Researcher: The surface this binder covers is a stretch of beta strands and neighbouring loops on an acyl-CoA thioesterase from Myxococcota. The binder is a helical miniprotein of 82 residues.

Target: MSTAPGAASPAAASPDVEAPTFTLCFDVRDEDIDALGHASNIAYVRWIQDVAKAHSEAVGWDHARYLELGALFVVRRHEIDYLRSAFASDSLVATTQIHGFKAATCRRHTRIHRVADGIELARAVTTWALVSAEDGRPKRIPPAIHEAFARPPATEPRRA

Starting binder: NELEKIEKLAKKGLKKAEKELKAKDPKKKFKKLAKELEKEFKKIVPDKEELKEILKNLQYSINLSEEQQPIFFTLLYAVLDK

Predicted starting complex, target first:
Amino acid sequence: MSTAPGAASPAAASPDVEAPTFTLCFDVRDEDIDALGHASNIAYVRWIQDVAKAHSEAVGWDHARYLELGALFVVRRHEIDYLRSAFASDSLVATTQIHGFKAATCRRHTRIHRVADGIELARAVTTWALVSAEDGRPKRIPPAIHEAFARPPATEPRRA
Amino acid sequence: NELEKIEKLAKKGLKKAEKELKAKDPKKKFKKLAKELEKEFKKIVPDKEELKEILKNLQYSINLSEEQQPIFFTLLYAVLDK
């Protein structure tokens, strides 16, 4: 099970500081390719959620820690622009940052580019909601999550 | 110093990448730019592993707009040959 974070950092709230950015590098896999010969739209959704999970882990909020909190982030909404196709063996970079918080939700922006030619393949805005692990009701995002995402993550592009 | 030279070169490369990605046929130009930058970076820092570490850390010293961030990181990954 995978829980993706979503916390606006205190740094993002500062007037002069942009939200910390996280990147993930990965290869398109053969199983991502559909009958039309390019990566399925479902694969893009998985990539978007994967980079969010990796970002949360990089700032110290993994699944076990969310369960200790008694809460999990769930996706409420994906808004995805599919701009270009991805193909088997392409290397891609997903770049993500958190752009805003409400009491129980946050918005995450993600862009996906192909390494070989720099072309943007997709843009996404994802709304994540923190919910109780027990009953699924909305929970207020605690300051500890805000603080974790305020710090620059220890980032290195990854290969899948 | 070496870090300042690398930072200047990376900023120049980013501006070139931004122009080329708006151009008519960006694919070959982006790949050429990445190869040219790799050669220039190696003149300053010949040790590949040391260069890789410096390039990874540039993200903390360069102000990047939301539109520039994915271009910058994609270019750096391309320079590192992955």

Modeller: All the structures and binding effects we discuss are inferred by computation, not observed in experiments.

Researcher: Is the K56F+Q59R variant predicted to be a stronger or weaker binder than the start?

Modeller: Stronger. Both changes lie in helix 3. Lys56 only grazes the target's Glu156, whereas Phe56 rests against its Pro157. Gln59 hardly reaches target Thr21, while Arg59 hydrogen-bonds to that residue's backbone. Binder Lys52 also gains contact with Pro157. Aromatic rings suit proline, and arginine has a long reach, so either change could be responsible. This becomes the working design.

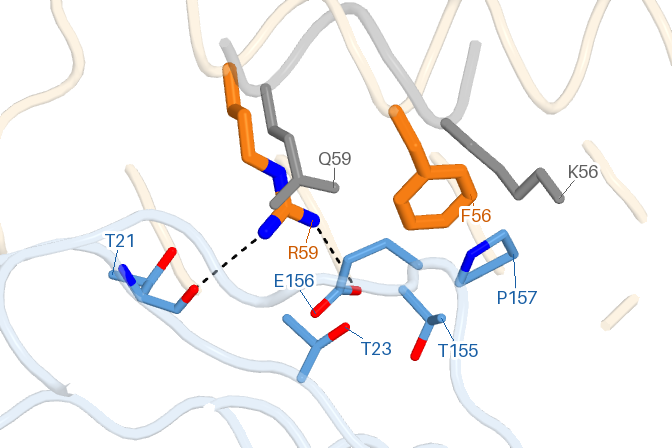
K56F+Q59R near target Thr21, Glu156 and Pro157, with old side chains gray, new ones orange and target residues blue. In every panel, a dashed line is a polar contact in that particular model; some don't hold up in repeat predictions, and the text doesn't count them.

Researcher: In which direction does L21V push predicted binding?

Modeller: Upward, so it is kept. In helix 1, both leucine and valine lie against target Gly118. Elsewhere, binder Lys27 picks up target Ala116, and binder Tyr77 loses target Val115. Glycine leaves its backbone exposed, and the shorter valine may let that loop settle closer.

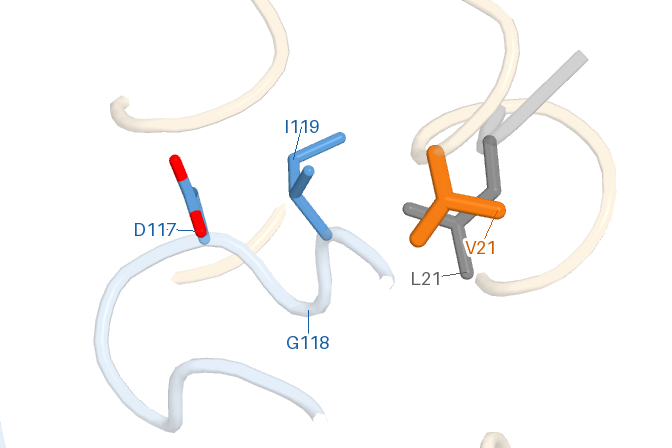
L21V beside target Asp117, Gly118 and Ile119.

Researcher: Is the K27R variant expected to bind less well than the working design?

Modeller: No, better, and it carries forward. Arg27 in helix 2 keeps lysine's contacts with target Ala116 and Asp117. Its broad, positive tip may suit the aspartate, but it also nears the target's positive Arg114, and binder Gln69 loses packing against target Thr21. The contacts don't clearly explain the gain.

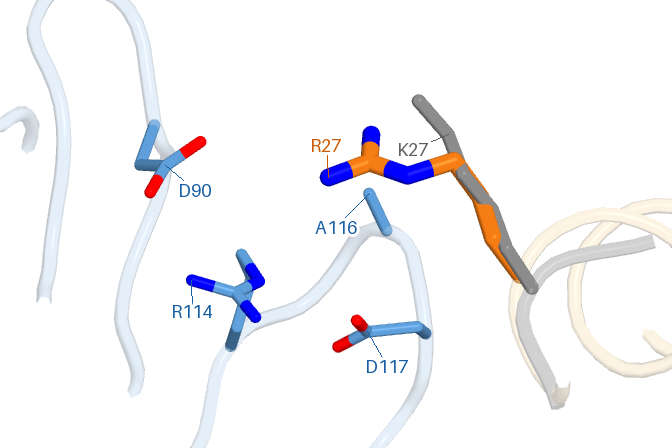
K27R with target Arg114, Ala116 and Asp117.

Researcher: Does the E67T variant bind more tightly in the predictions?

Modeller: No, binding is weaker, so Glu67 stays. This binder loop residue forms a salt bridge with target Arg111, which the short, neutral threonine scarcely reaches. New contacts from binder Pro26 to target Asp117 and binder Lys82 to target Arg159 apparently cannot make up for the lost charge pair.

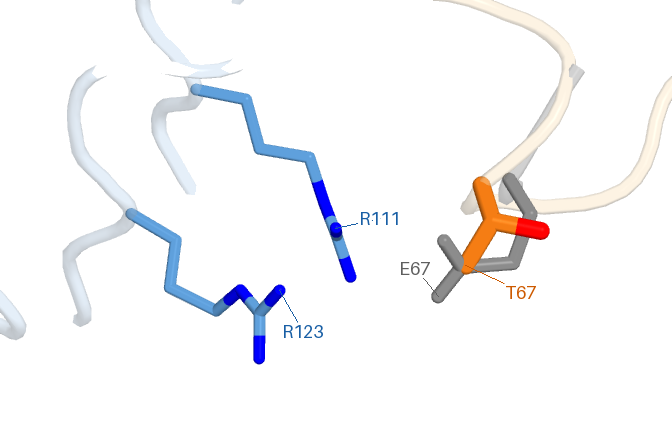
E67T with target Arg111 and Arg123.

Researcher: Is D81L modelled as a stronger or weaker binder?

Modeller: Neither, about on par, and it is not adopted. Asp81, near the binder's end, has a salt bridge to target Arg159. Leucine only brushes that arginine and target Cys25, suggesting that the bridge contributes little.

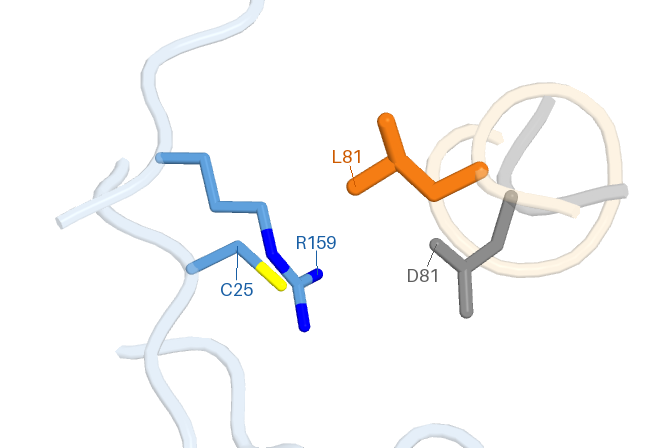
D81L near target Cys25 and Arg159.

Researcher: Which way does F56R move computed binding?

Modeller: Downward, so Phe56 remains. Its ring lies against target Thr155 and Pro157. Arginine meets target Glu156 instead, without a salt bridge, and binder Lys52 loses Pro157. Nonpolar packing seems more useful here than a nearby opposite charge.

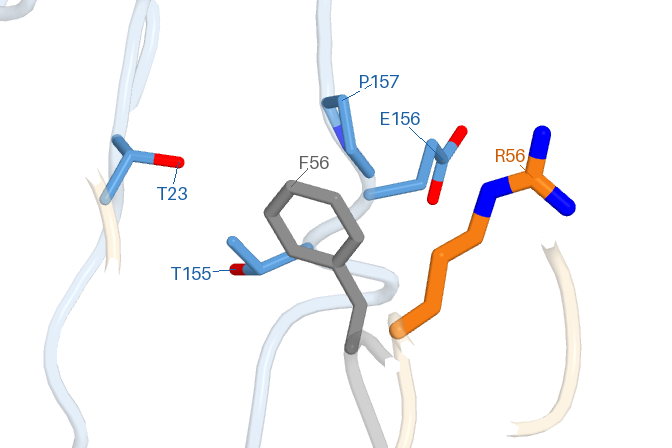
F56R beside target Thr155, Glu156 and Pro157.

Researcher: Is the F30M variant predicted to bind less well?

Modeller: Yes, less well. Phe30 in helix 2 covers target Asp117 and Gly118, while methionine keeps only Asp117. A flat, rigid ring probably covers this loop better than a flexible chain, even though binder Pro26 and Gln69 gain some packing. Phe30 is retained.

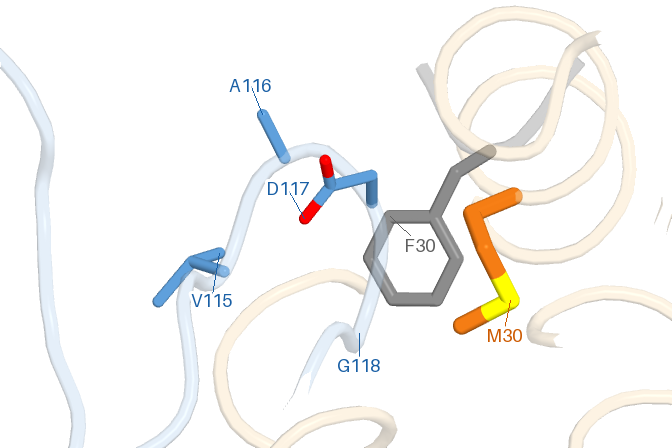
F30M against the target loop from Val115 to Gly118.

Researcher: Should we expect R59I+F73T to bind more tightly than the working design?

Modeller: No, predicted binding is far weaker, and neither change is kept. Isoleucine's side chain cannot replace Arg59's hydrogen bond to the backbone of target Thr21. In helix 4, Phe73 touches target Thr21 and Thr23, but threonine reaches only Thr23. Other contacts rearrange too: binder Pro70 loses target Thr95, while binder Glu66 gains a salt bridge to target Arg111. The two changes' effects cannot be separated.

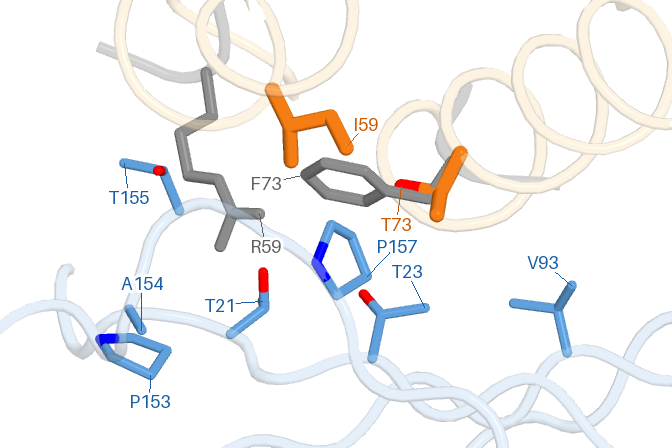
R59I+F73T with target Thr21, Thr23, Val93 and Pro157.

Researcher: Does V21K come out stronger or weaker in the predictions?

Modeller: Far weaker, so Val21 stays. Valine sits against target Gly118, whereas lysine gives that up and merely skims target Ile119. A long, charged side chain seems poorly suited to this close approach.

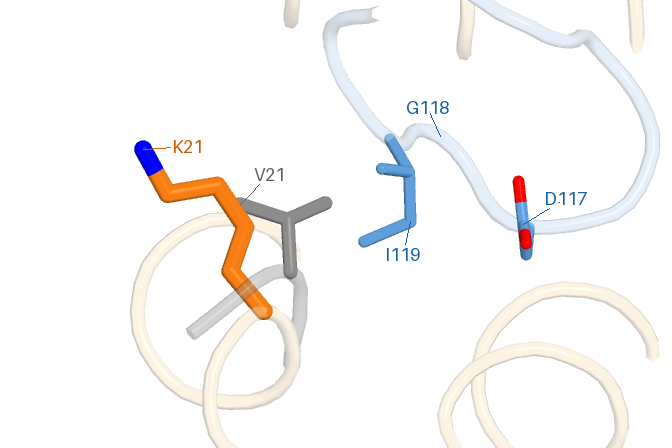
V21K near target Gly118 and Ile119.

Researcher: In which direction does V21L+K52R push modelled binding?

Modeller: Sharply downward, and the pair is dropped. Leu21 still meets target Gly118, but Arg52 in helix 3 loses lysine's contact with target Pro157. Binder Arg27 loses target Ala116, and binder Tyr77 trades target Thr23 for Val115. Undoing the helpful L21V plausibly costs something, but this variant cannot apportion the loss.

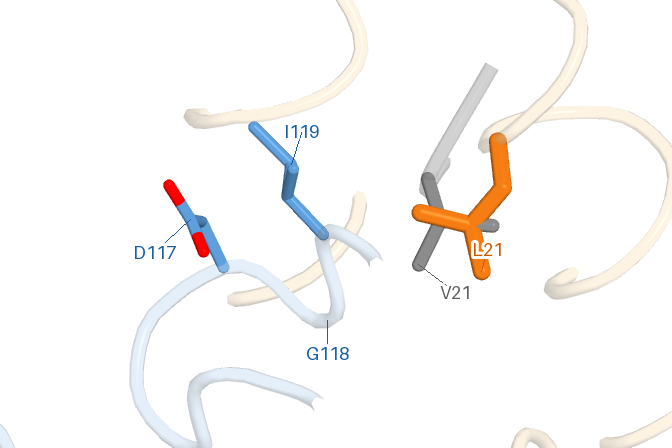
V21L beside target Asp117, Gly118 and Ile119.

Researcher: Is the F73A variant expected to bind less well?

Modeller: No, it is predicted to bind better, and it becomes the working design. Alanine keeps the contact with target Thr23 and leaves Thr21. Binder Tyr60 takes over from Arg59 in hydrogen-bonding to that Thr21 backbone, and also meets target Pro20. Binder Lys52 and Phe56 leave target Pro157, with Phe56 now against target Arg158. Removing the ring may let helix 3 settle differently. Smaller need not always be better, since threonine here, paired with R59I, fares badly.

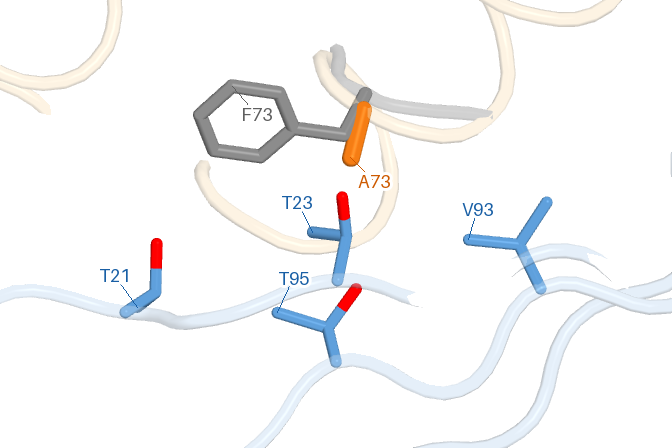
F73A with target Thr21, Thr23, Val93 and Thr95.

Researcher: Does F56Q give tighter predicted binding than that design?

Modeller: No, weaker, so Phe56 is kept. The ring lies against target Arg158, while glutamine finds no lasting partner. Binder Tyr77 also loses its packing and backbone hydrogen bond with Arg158, although binder Arg59 gains a hydrogen bond to target Thr21. As F56R also suggests, the ring may help hold this target loop.

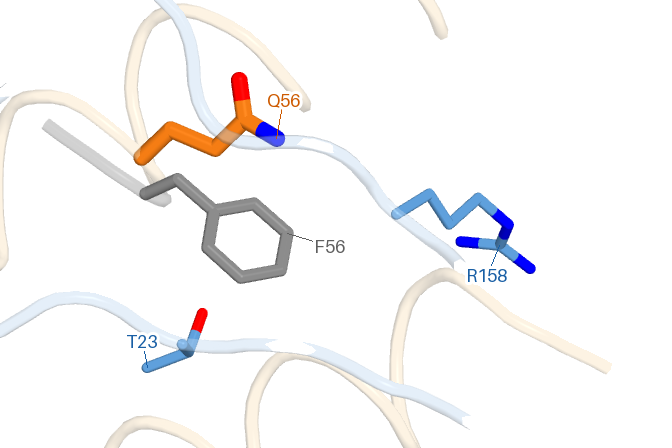
F56Q near target Thr23 and Arg158.

Researcher: Is Q69L computed to be a stronger or weaker binder?

Modeller: Weaker, and it is set aside. Gln69 in helix 4 both touches target Thr21 and hydrogen-bonds to it. Leucine preserves only the touch, and binder Tyr77 loses a hydrogen bond to target Thr23. These threonines appear to favor polar partners.

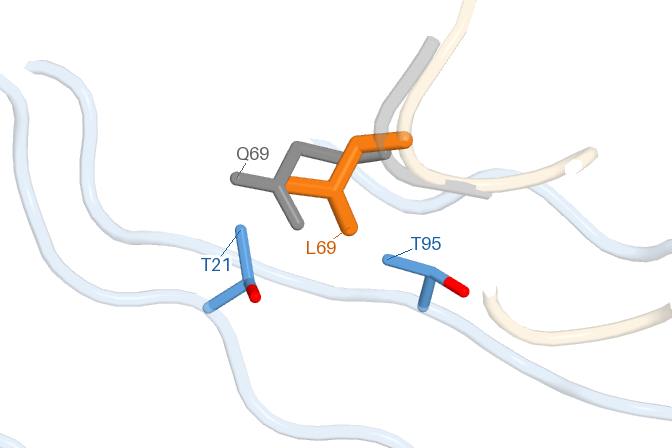
Q69L with target Thr21 and Thr95.

Researcher: Where does D81E take predicted binding?

Modeller: Nowhere; it stays put. Asp81 now makes only glancing contact with target Arg159, and the longer glutamate does no more. The working design is unchanged.

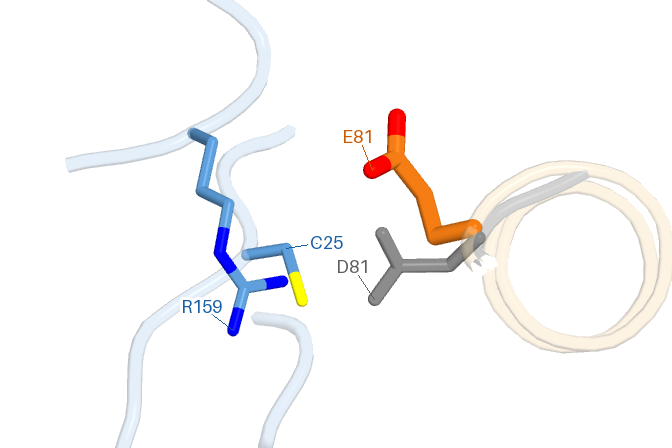
D81E near target Cys25 and Arg159.

Researcher: Does F30L+P70D bind less well in the modelling?

Modeller: Yes, far less well, and it is discarded. The variant cannot be placed reliably on the target, so its contacts are unknown. In the working design, Phe30 covers target Asp117 and Gly118, and Pro70 in helix 4 nestles among target Thr95, Arg111 and His113. Losing the aromatic ring or burying a charge could each hurt, but neither change is isolated.

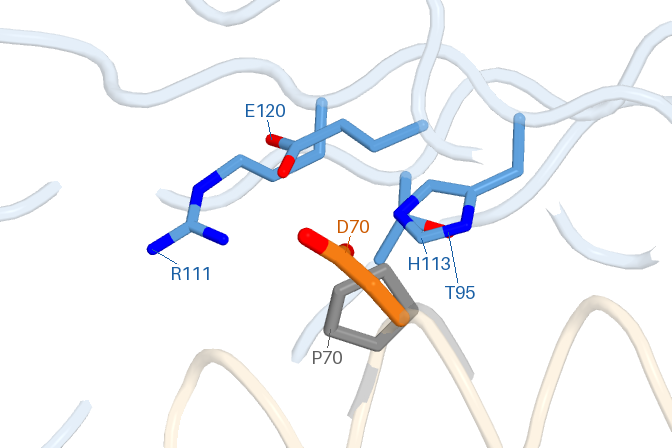
P70D, with the variant laid onto the earlier design's pose, near target Thr95, Arg111 and His113.

Researcher: Is K52R alone predicted to bind more tightly?

Modeller: No, binding is essentially unchanged, and Lys52 stays. Lysine only brushes target Arg158, and arginine has no stable contact. That points toward V21L in the earlier pair, though only tentatively, because in that setting Lys52 still has a contact with target Pro157 to lose.

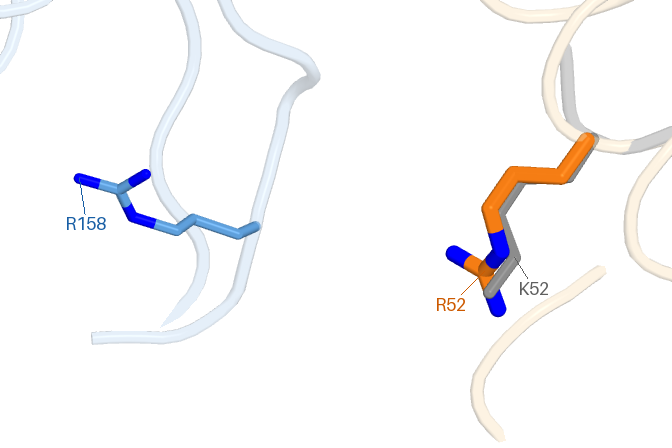
K52R near target Arg158.

Researcher: Is the D81W variant expected to be stronger or weaker?

Modeller: Neither, about level, so Asp81 remains. Tryptophan, like aspartate, scarcely meets target Arg159, and its bulk apparently finds nothing useful to cover.

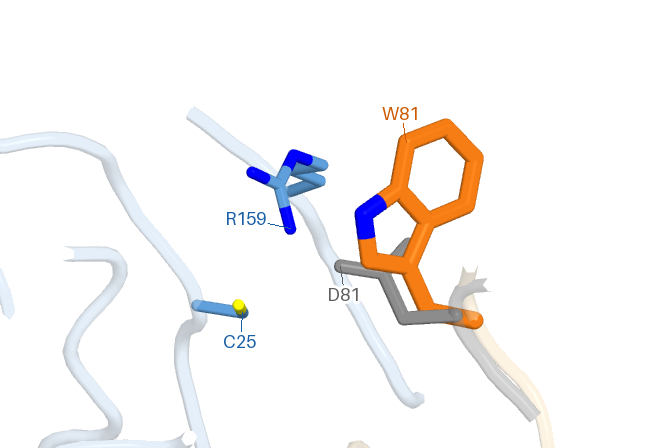
D81W near target Cys25 and Arg159.

Researcher: Which design is best overall?

Modeller: The one carrying L21V+K27R+K56F+Q59R+F73A. It is predicted to bind far better than the start, with a confidently modelled interface.

Its sequence is: NELEKIEKLAKKGLKKAEKEVKAKDPRKKFKKLAKELEKEFKKIVPDKEELKEILFNLRYSINLSEEQQPIFATLLYAVLDK

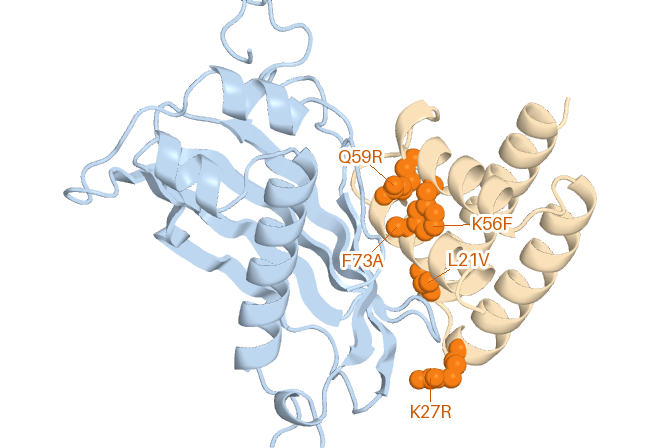
The whole final complex, with the target pale blue, the binder pale orange and side chains that differ from the start as orange spheres.

Researcher: What does this target want from a binder?

Modeller: Along the target loop from Ala116 to Ile119, the predictions favor a compact, nonpolar Val21, an aromatic Phe30 and arginine at position 27, with binder Pro26 alongside.

Over the strands, they favor an acidic Glu67 facing target Arg111 and Arg123, a hydrogen-bonding Gln69 at target Thr21, and a small Ala73 at target Thr23. At the target's far loop, they favor an aromatic Phe56 against its Arg158. Binder Arg59 ends up bonding to target Thr23 and Glu156, and binder Pro70 sits on the strands, but neither is changed alone. Binder Tyr60, Glu66, Thr74 and Tyr77 also form the interface, with their preferences untested.

The predictions disfavor lysine or leucine at binder position 21, methionine at 30, flexible polar side chains at 56, and losing the charge at 67 or the hydrogen bond at 69. Position 81 appears indifferent to the replacements tried.